The target is ParB, a chromosome partitioning protein from Pseudomonadota. Its site is a mostly helical stretch in which nonpolar residues such as F179, L203 and F208 are accompanied by the acidic pair E187 and D188. All structures and binding effects here are computational predictions, not experimental measurements.

Target sequence: MLCCPDPRRRGQHNNRRRNAMPKLHESRIHDLRPTQLTVGMIEVQAKKTHLAAMAPADQQAFMQAHPIPAVLGPGGQLYITDHHHLGRAALDAGVITGYFMVEADLSQHSLDDFWKAMDQNLWVHPLDEHGVRHYYASIPKHLEKLVDDPYRSLAGYVRDAGGYDKTPTAFAEFVWADFFRRSIPIEDLLADFQAAVHAALPLAKSKFAKALPGYNGK

Starting binder: SQDEPALQRLYIIVEYYKSPEQAKRKAESVRRRLNVSDPEIKRTIEMIIKGKLEEARRFFEKKFE

The two are predicted to dock like this:
Amino acid sequence: MLCCPDPRRRGQHNNRRRNAMPKLHESRIHDLRPTQLTVGMIEVQAKKTHLAAMAPADQQAFMQAHPIPAVLGPGGQLYITDHHHLGRAALDAGVITGYFMVEADLSQHSLDDFWKAMDQNLWVHPLDEHGVRHYYASIPKHLEKLVDDPYRSLAGYVRDAGGYDKTPTAFAEFVWADFFRRSIPIEDLLADFQAAVHAALPLAKSKFAKALPGYNGK
Amino acid sequence: SQDEPALQRLYIIVEYYKSPEQAKRKAESVRRRLNVSDPEIKRTIEMIIKGKLEEARRFFEKKFE
């Protein structure tokens, strides 16, 4: 049996300091490359609506306050390692300029060595909207090509509703998305997303979920 | 097998849905769509269809001991 995606821990720091805003670099959001195949478009749409309600100067201040972590890769391309939902939402809201921080410079790597290093650092999630693993070449070259996974939205909203805790474990929301994918019918999720969030809460708290990252049930 | 997904769906049914008619329709969907092999799970499905939600909840309480 091929196993579920392995939720690797991102980092080990308990007291990571948030002083990581010293060197904001500008880039066109369209030029940023993703490191995953999917986003939750319900979450993206909520972020888009929030951004679209701002005047342009407030949008830019918001983007500056939420810089996008990135790795410099082969050909000088910027690969974002987090904030995919914000990046996609900003693109969809018509925001041209984003701000980013470079976490590493892997520009001298071959493409194969680049992806190995990205995987080693837990900076890539090459799984599709069914939770099936693909080659790194399947990762889109632009944020606009990210595919909707409604279960990724469900996982984020269940966390926000208190179903499980935010955790430093890498890809935790994707692990929860896979769990809900097995247990909540897609037709229920598509018919009434908020009802699906509420139905998922007792399941998230149940002993079925006790091994999942951020589990907070009894 | 599809026993574990079925259990999880049944747990949602007994914990979230208060209407016996809604719970019945959801349990009928589980029976129709999932290949369940465990006789205890099959019995729990039928309990829910018959409106015996408290009895079905006791199954889960015992399972989680």

Residues numbered up to 65 are the binder's, and higher numbers are the target's. Each mutant is compared with the parent, the best design so far.

What do Y17A and F60Y do together?

Result: They are predicted to weaken binding greatly, leaving no reliable pose. Loop residue Y17 only grazes D188 and A199 in the parent, while F60, in helix 4, rests against F208. Losing the loop's ring or adding a hydroxyl near F208 could be responsible.

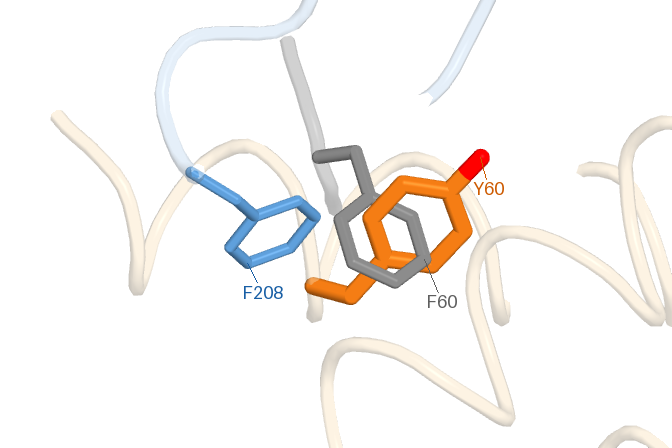
F60Y beside F208, with the old side chain gray, the new one orange and the target's residues blue. Each close-up shows one of several predicted models, with close polar atoms joined by dashes; the description keeps to bonds found in a majority of the models.

How does a mutant with R9A, Y16F, Y17H and F64I fare?

Result: It comes out far behind in the prediction and cannot be placed confidently. In the parent, helix 1 presses R9 against S183 and P185, and Y16 against H198 and A199, while F64 meets K207 and F208. Smaller side chains may cover these surfaces less well.

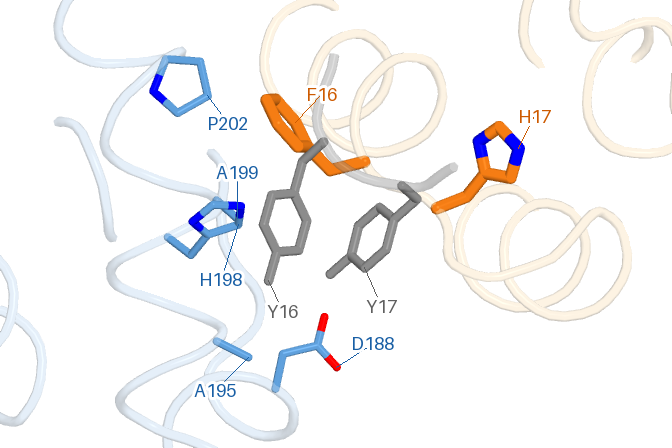
Y16F and Y17H near D188, A195, H198, A199 and P202.

What about Q8M, R9W, E15Y and F64V?

Result: Predicted binding is much weaker, with no trustworthy pose. The parent's Q8 sits among F179, S183, L203 and F208, and E15 touches P202. The mutant adds bulky rings to helix 1 and removes one from helix 4, but their effects cannot be separated.

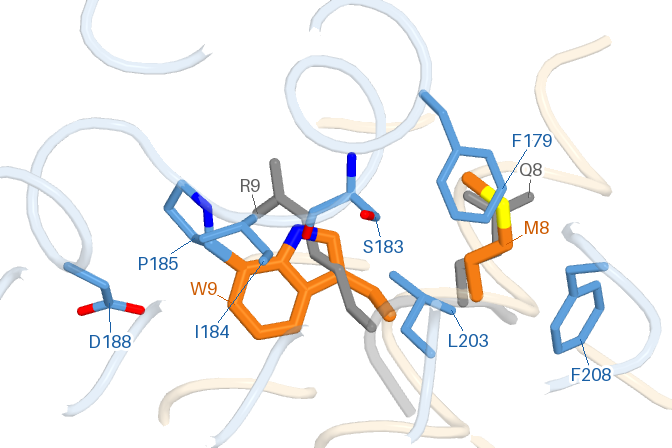
Q8M and R9W near F179, S183, P185, L203 and F208.

What follows from I12L with Y17D?

Result: The pair is predicted to weaken binding sharply, and the pose is uncertain. I12 nestles against I184, A199 and L203, where leucine's different branching may fit poorly. Aspartate at 17 could also bring a negative charge near D188.

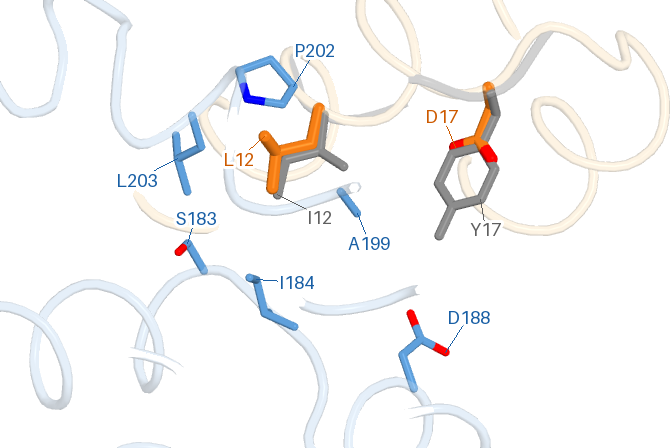
I12L and Y17D, laid onto the parent's pose, near I184, D188, A199 and L203.

How do Q8L and S29R affect the interface?

Result: They are predicted to strengthen binding, and this mutant becomes the parent. L8 keeps glutamine's neighbors but offers a nonpolar surface that probably suits them better. In helix 2, where S29 had no lasting contact, R29 lies along P185 and E187 and forms salt bridges with E187 and D188.

Elsewhere, E4 trades F208 for a salt bridge with R182, I12 gains S183, and Y11 loses P202. Either replacement, or both, may account for the gain.

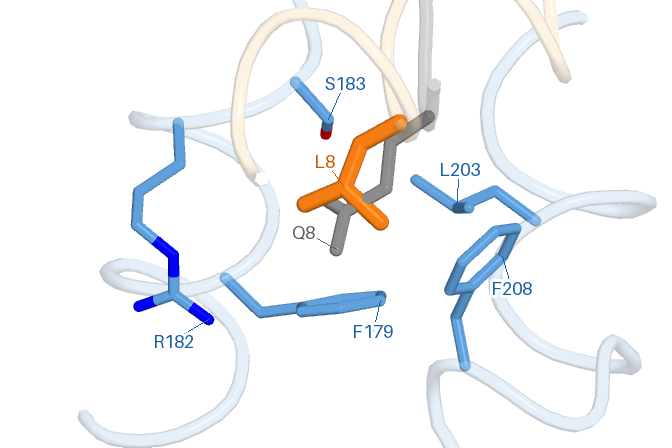
Q8L among F179, R182, S183, L203 and F208.

What happens with E4D and R29H?

Result: The mutant comes out behind in the prediction. E4's salt bridge with R182 disappears, as do R29's with E187 and D188, and neither new residue holds a contact. Both are shorter and histidine is mostly uncharged, suggesting that reach and charge matter.

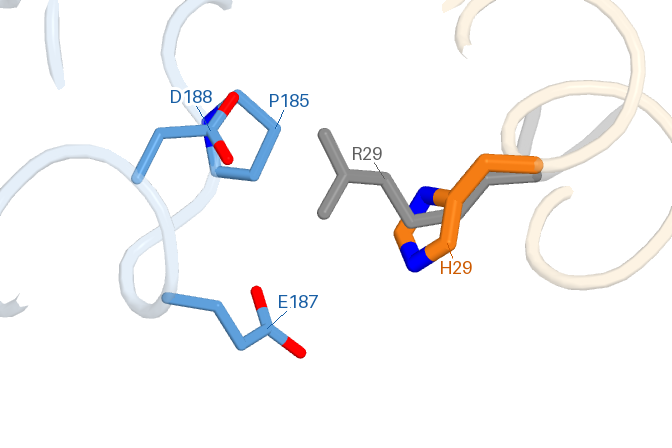
R29H near P185, E187 and D188.

What is the effect of L8V with R33S?

Result: Predicted binding drops steeply. The smaller V8 still meets S183, L203 and F208 but misses F179, and S33 gives up helix 2's salt bridge from R33 to E187. Helix 1 also seems to loosen, as E4 loses R182, R9 loses S183 and Y11 loses L203.

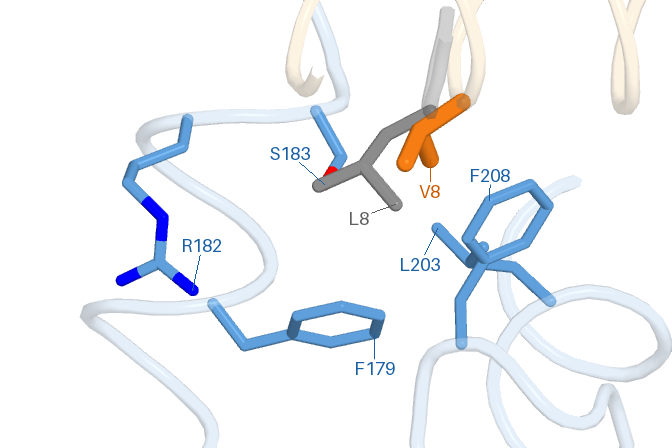
L8V among F179, R182, S183, L203 and F208.

How do L8N and I12L compare with the parent?

Result: They fall far behind in the prediction, without a dependable pose. Asparagine puts a short polar group where L8 touches F179, L203 and F208, which may be unfavorable. I12L is again part of a large loss, though again with another replacement.

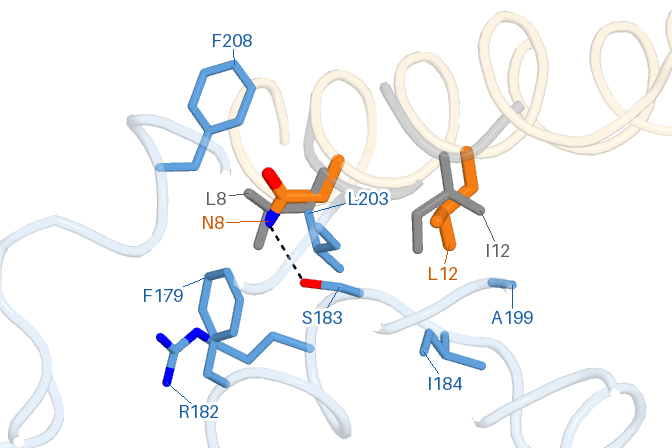
L8N and I12L near F179, S183, I184, A199, L203 and F208.

What do Y11F, S19D, K50E and E65L bring?

Result: This mutant comes out ahead in the prediction and is the new parent. F11, in helix 1, keeps L203, S206 and F208 and adds P202. At the chain's end, L65 leans on F208, where E65 had no regular partner. Added nonpolar contact plausibly helps, although R9 loses P185, I12 loses A199 and E15 loses P202.

Positions 19 and 50 have no steady target contact before or after, so contacts cannot explain any part they play.

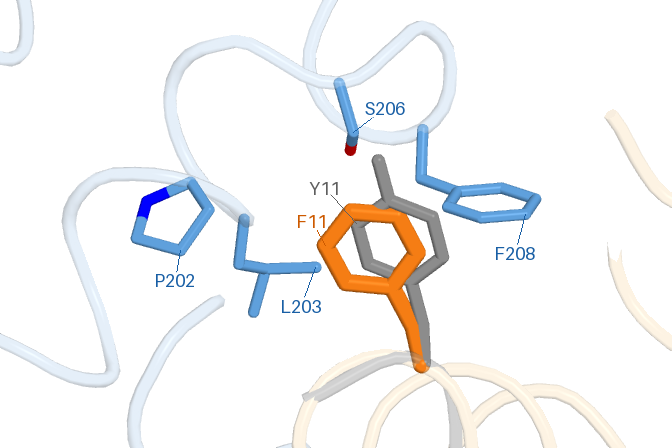
Y11F beside P202, L203, S206 and F208.

Where do I12Q, R29M, R33E and L65M lead?

Result: Binding is predicted to be much weaker. Q12 touches A199 in place of S183, I184 and L203. M29 keeps P185 but forms no salt bridges, and E33 puts a negative charge near E187, probably turning attraction into repulsion. M65 retains F208 and adds a backbone hydrogen bond to K207, evidently too little to compensate.

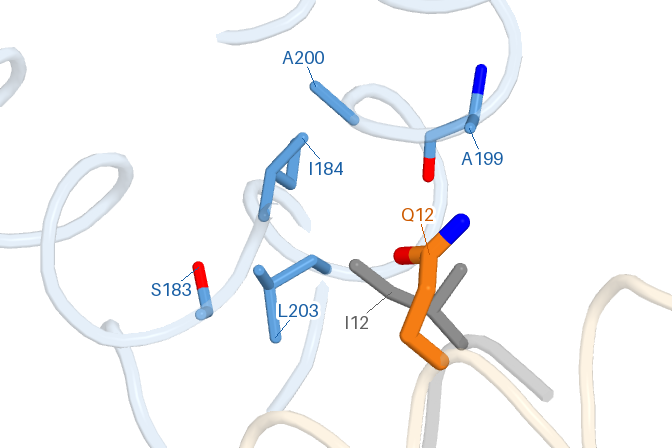
I12Q near S183, I184, A199 and L203.

What if R29S and L65E restore two starting residues?

Result: The reversions are predicted to weaken binding. S29 loses the hold on P185, E187 and D188. E65 still touches F208, though a charged side chain may suit that ring less than leucine does. The vanished salt bridges are a likely contributor.

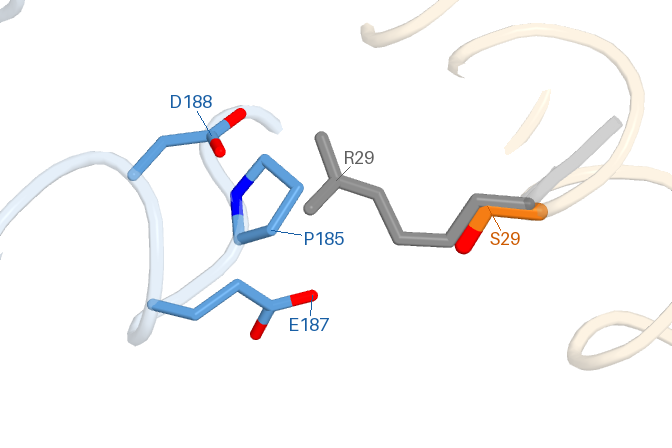
R29S near P185, E187 and D188.

How does the site respond to L8F and R9N?

Result: The mutant lands far behind in the prediction, with no convincing pose. L8 fits against F179, S183 and F208 in the parent, and phenylalanine may be too bulky there. Asparagine also shortens the side chain that rests on S183 at position 9.

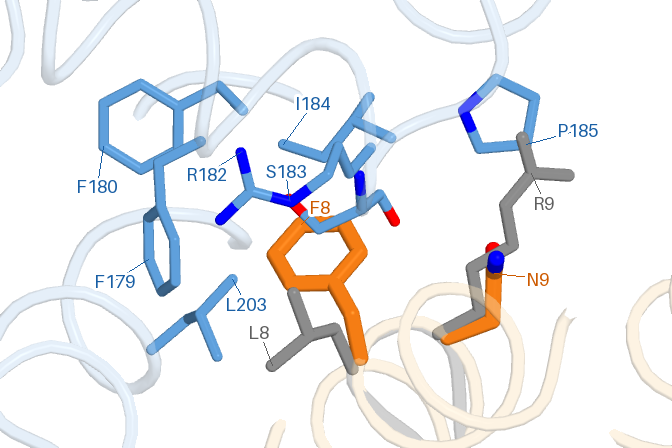
L8F and R9N, laid onto the parent's pose, near F179, R182, S183 and L203.

What comes of F11Y, I12V, Y16F and K26Q?

Result: Together they weaken predicted binding substantially. Y11 loses P202, and the smaller V12 keeps only L203. F16 holds H198 and A199 and gains P202, but F60 leaves F208. In helix 2, Q26 replaces lysine's salt bridge to D188 with a hydrogen bond. Thinner packing and reduced charge attraction may both contribute.

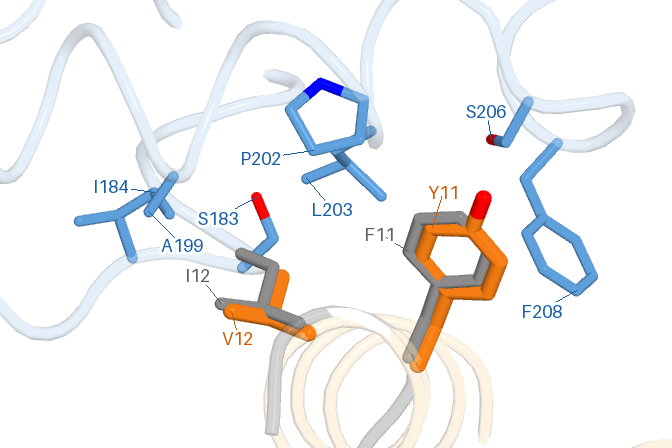
F11Y and I12V near S183, I184, P202, L203, S206 and F208.

What changes with R9K and R29I?

Result: The prediction puts this mutant far behind. K9 keeps S183 and adds a hydrogen bond to the backbone of R182, whereas the uncharged I29 merely brushes E187. The contacts point to the lost salt bridges at 29 as the likelier cause.

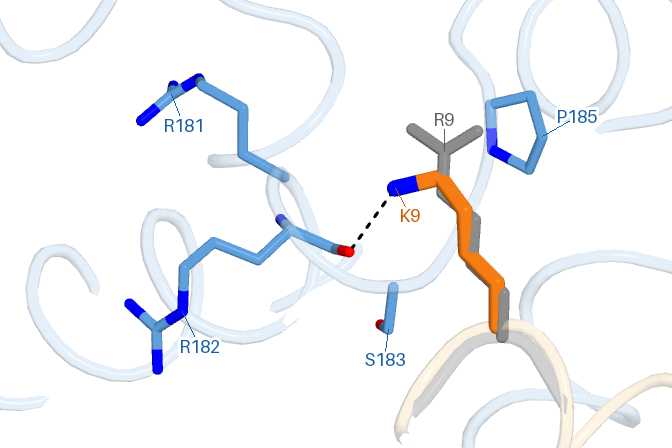
R9K near R181, R182, S183 and P185.

How does I12E with F64N turn out?

Result: A large loss of binding is predicted, and no pose is reliable. Glutamate brings a charge to the spot where I12 meets I184 and L203, and burying it is probably costly. The parent's F64 makes a backbone hydrogen bond to K207, whose fate here is unknown.

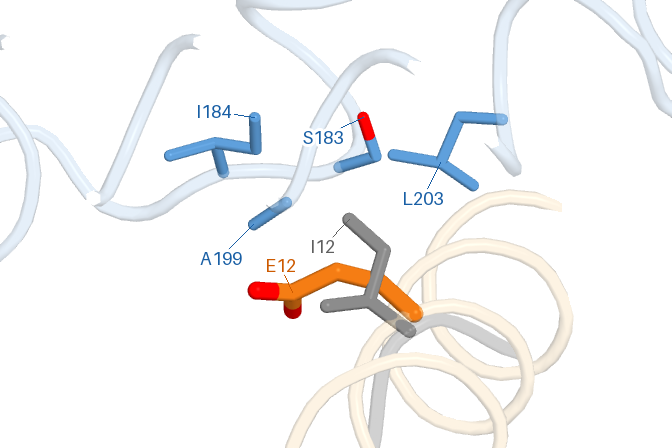
I12E near S183, I184, A199 and L203.

What happens when R29I accompanies F64D?

Result: Predicted binding is far weaker. Neither new residue stays in touch with the target, so R29's salt bridges and F64's hydrogen bond to K207 are gone, although I12 regains A199. That hydrogen bond uses the backbone, so phenylalanine may help by positioning the end of helix 4.

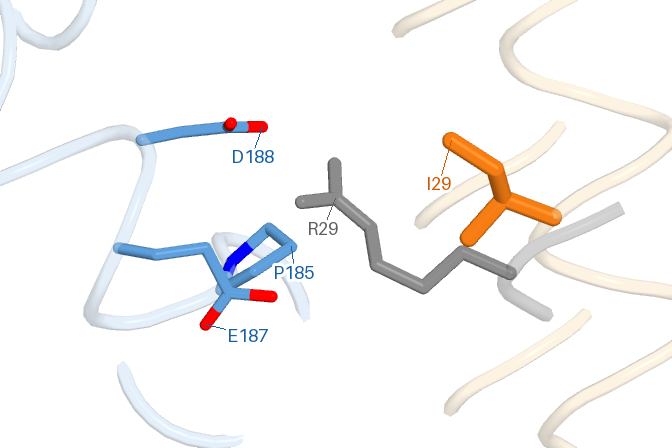
R29I near P185, E187 and D188.

The best design carries Q8L, Y11F, S19D, S29R, K50E and E65L. It comes out far ahead of the start in the prediction, with a confidently modelled interface.

Final binder: SQDEPALLRLFIIVEYYKDPEQAKRKAERVRRRLNVSDPEIKRTIEMIIEGKLEEARRFFEKKFL

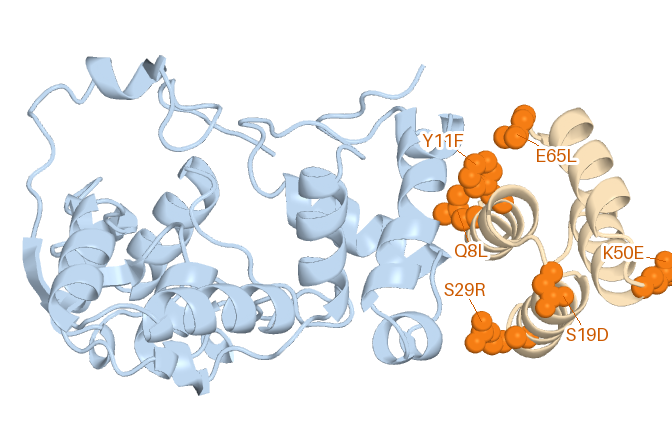
The final complex, with the target pale blue, the binder pale orange and side chains that differ from the start shown as orange spheres.

The predictions favor a close nonpolar fit along helix 1: L8 against F179 and F208, F11 against P202, L203 and F208, and I12 against I184 and L203. L7, F60 and L65 also cover F208, while R9 rests on S183, Y16 meets H198 and A199, and F64 holds K207 through a backbone hydrogen bond.

They also favor long, complementary charged side chains: K26, R29 and R33 facing E187 and D188, and E4 facing R182.

The changes to avoid, on these predictions, are shrinking or neutralizing those charged residues, placing an acid near E187, departing from leucine at 8 or isoleucine at 12, and removing the ring at 64. Every mutant combines replacements, so these single-position preferences remain inferences.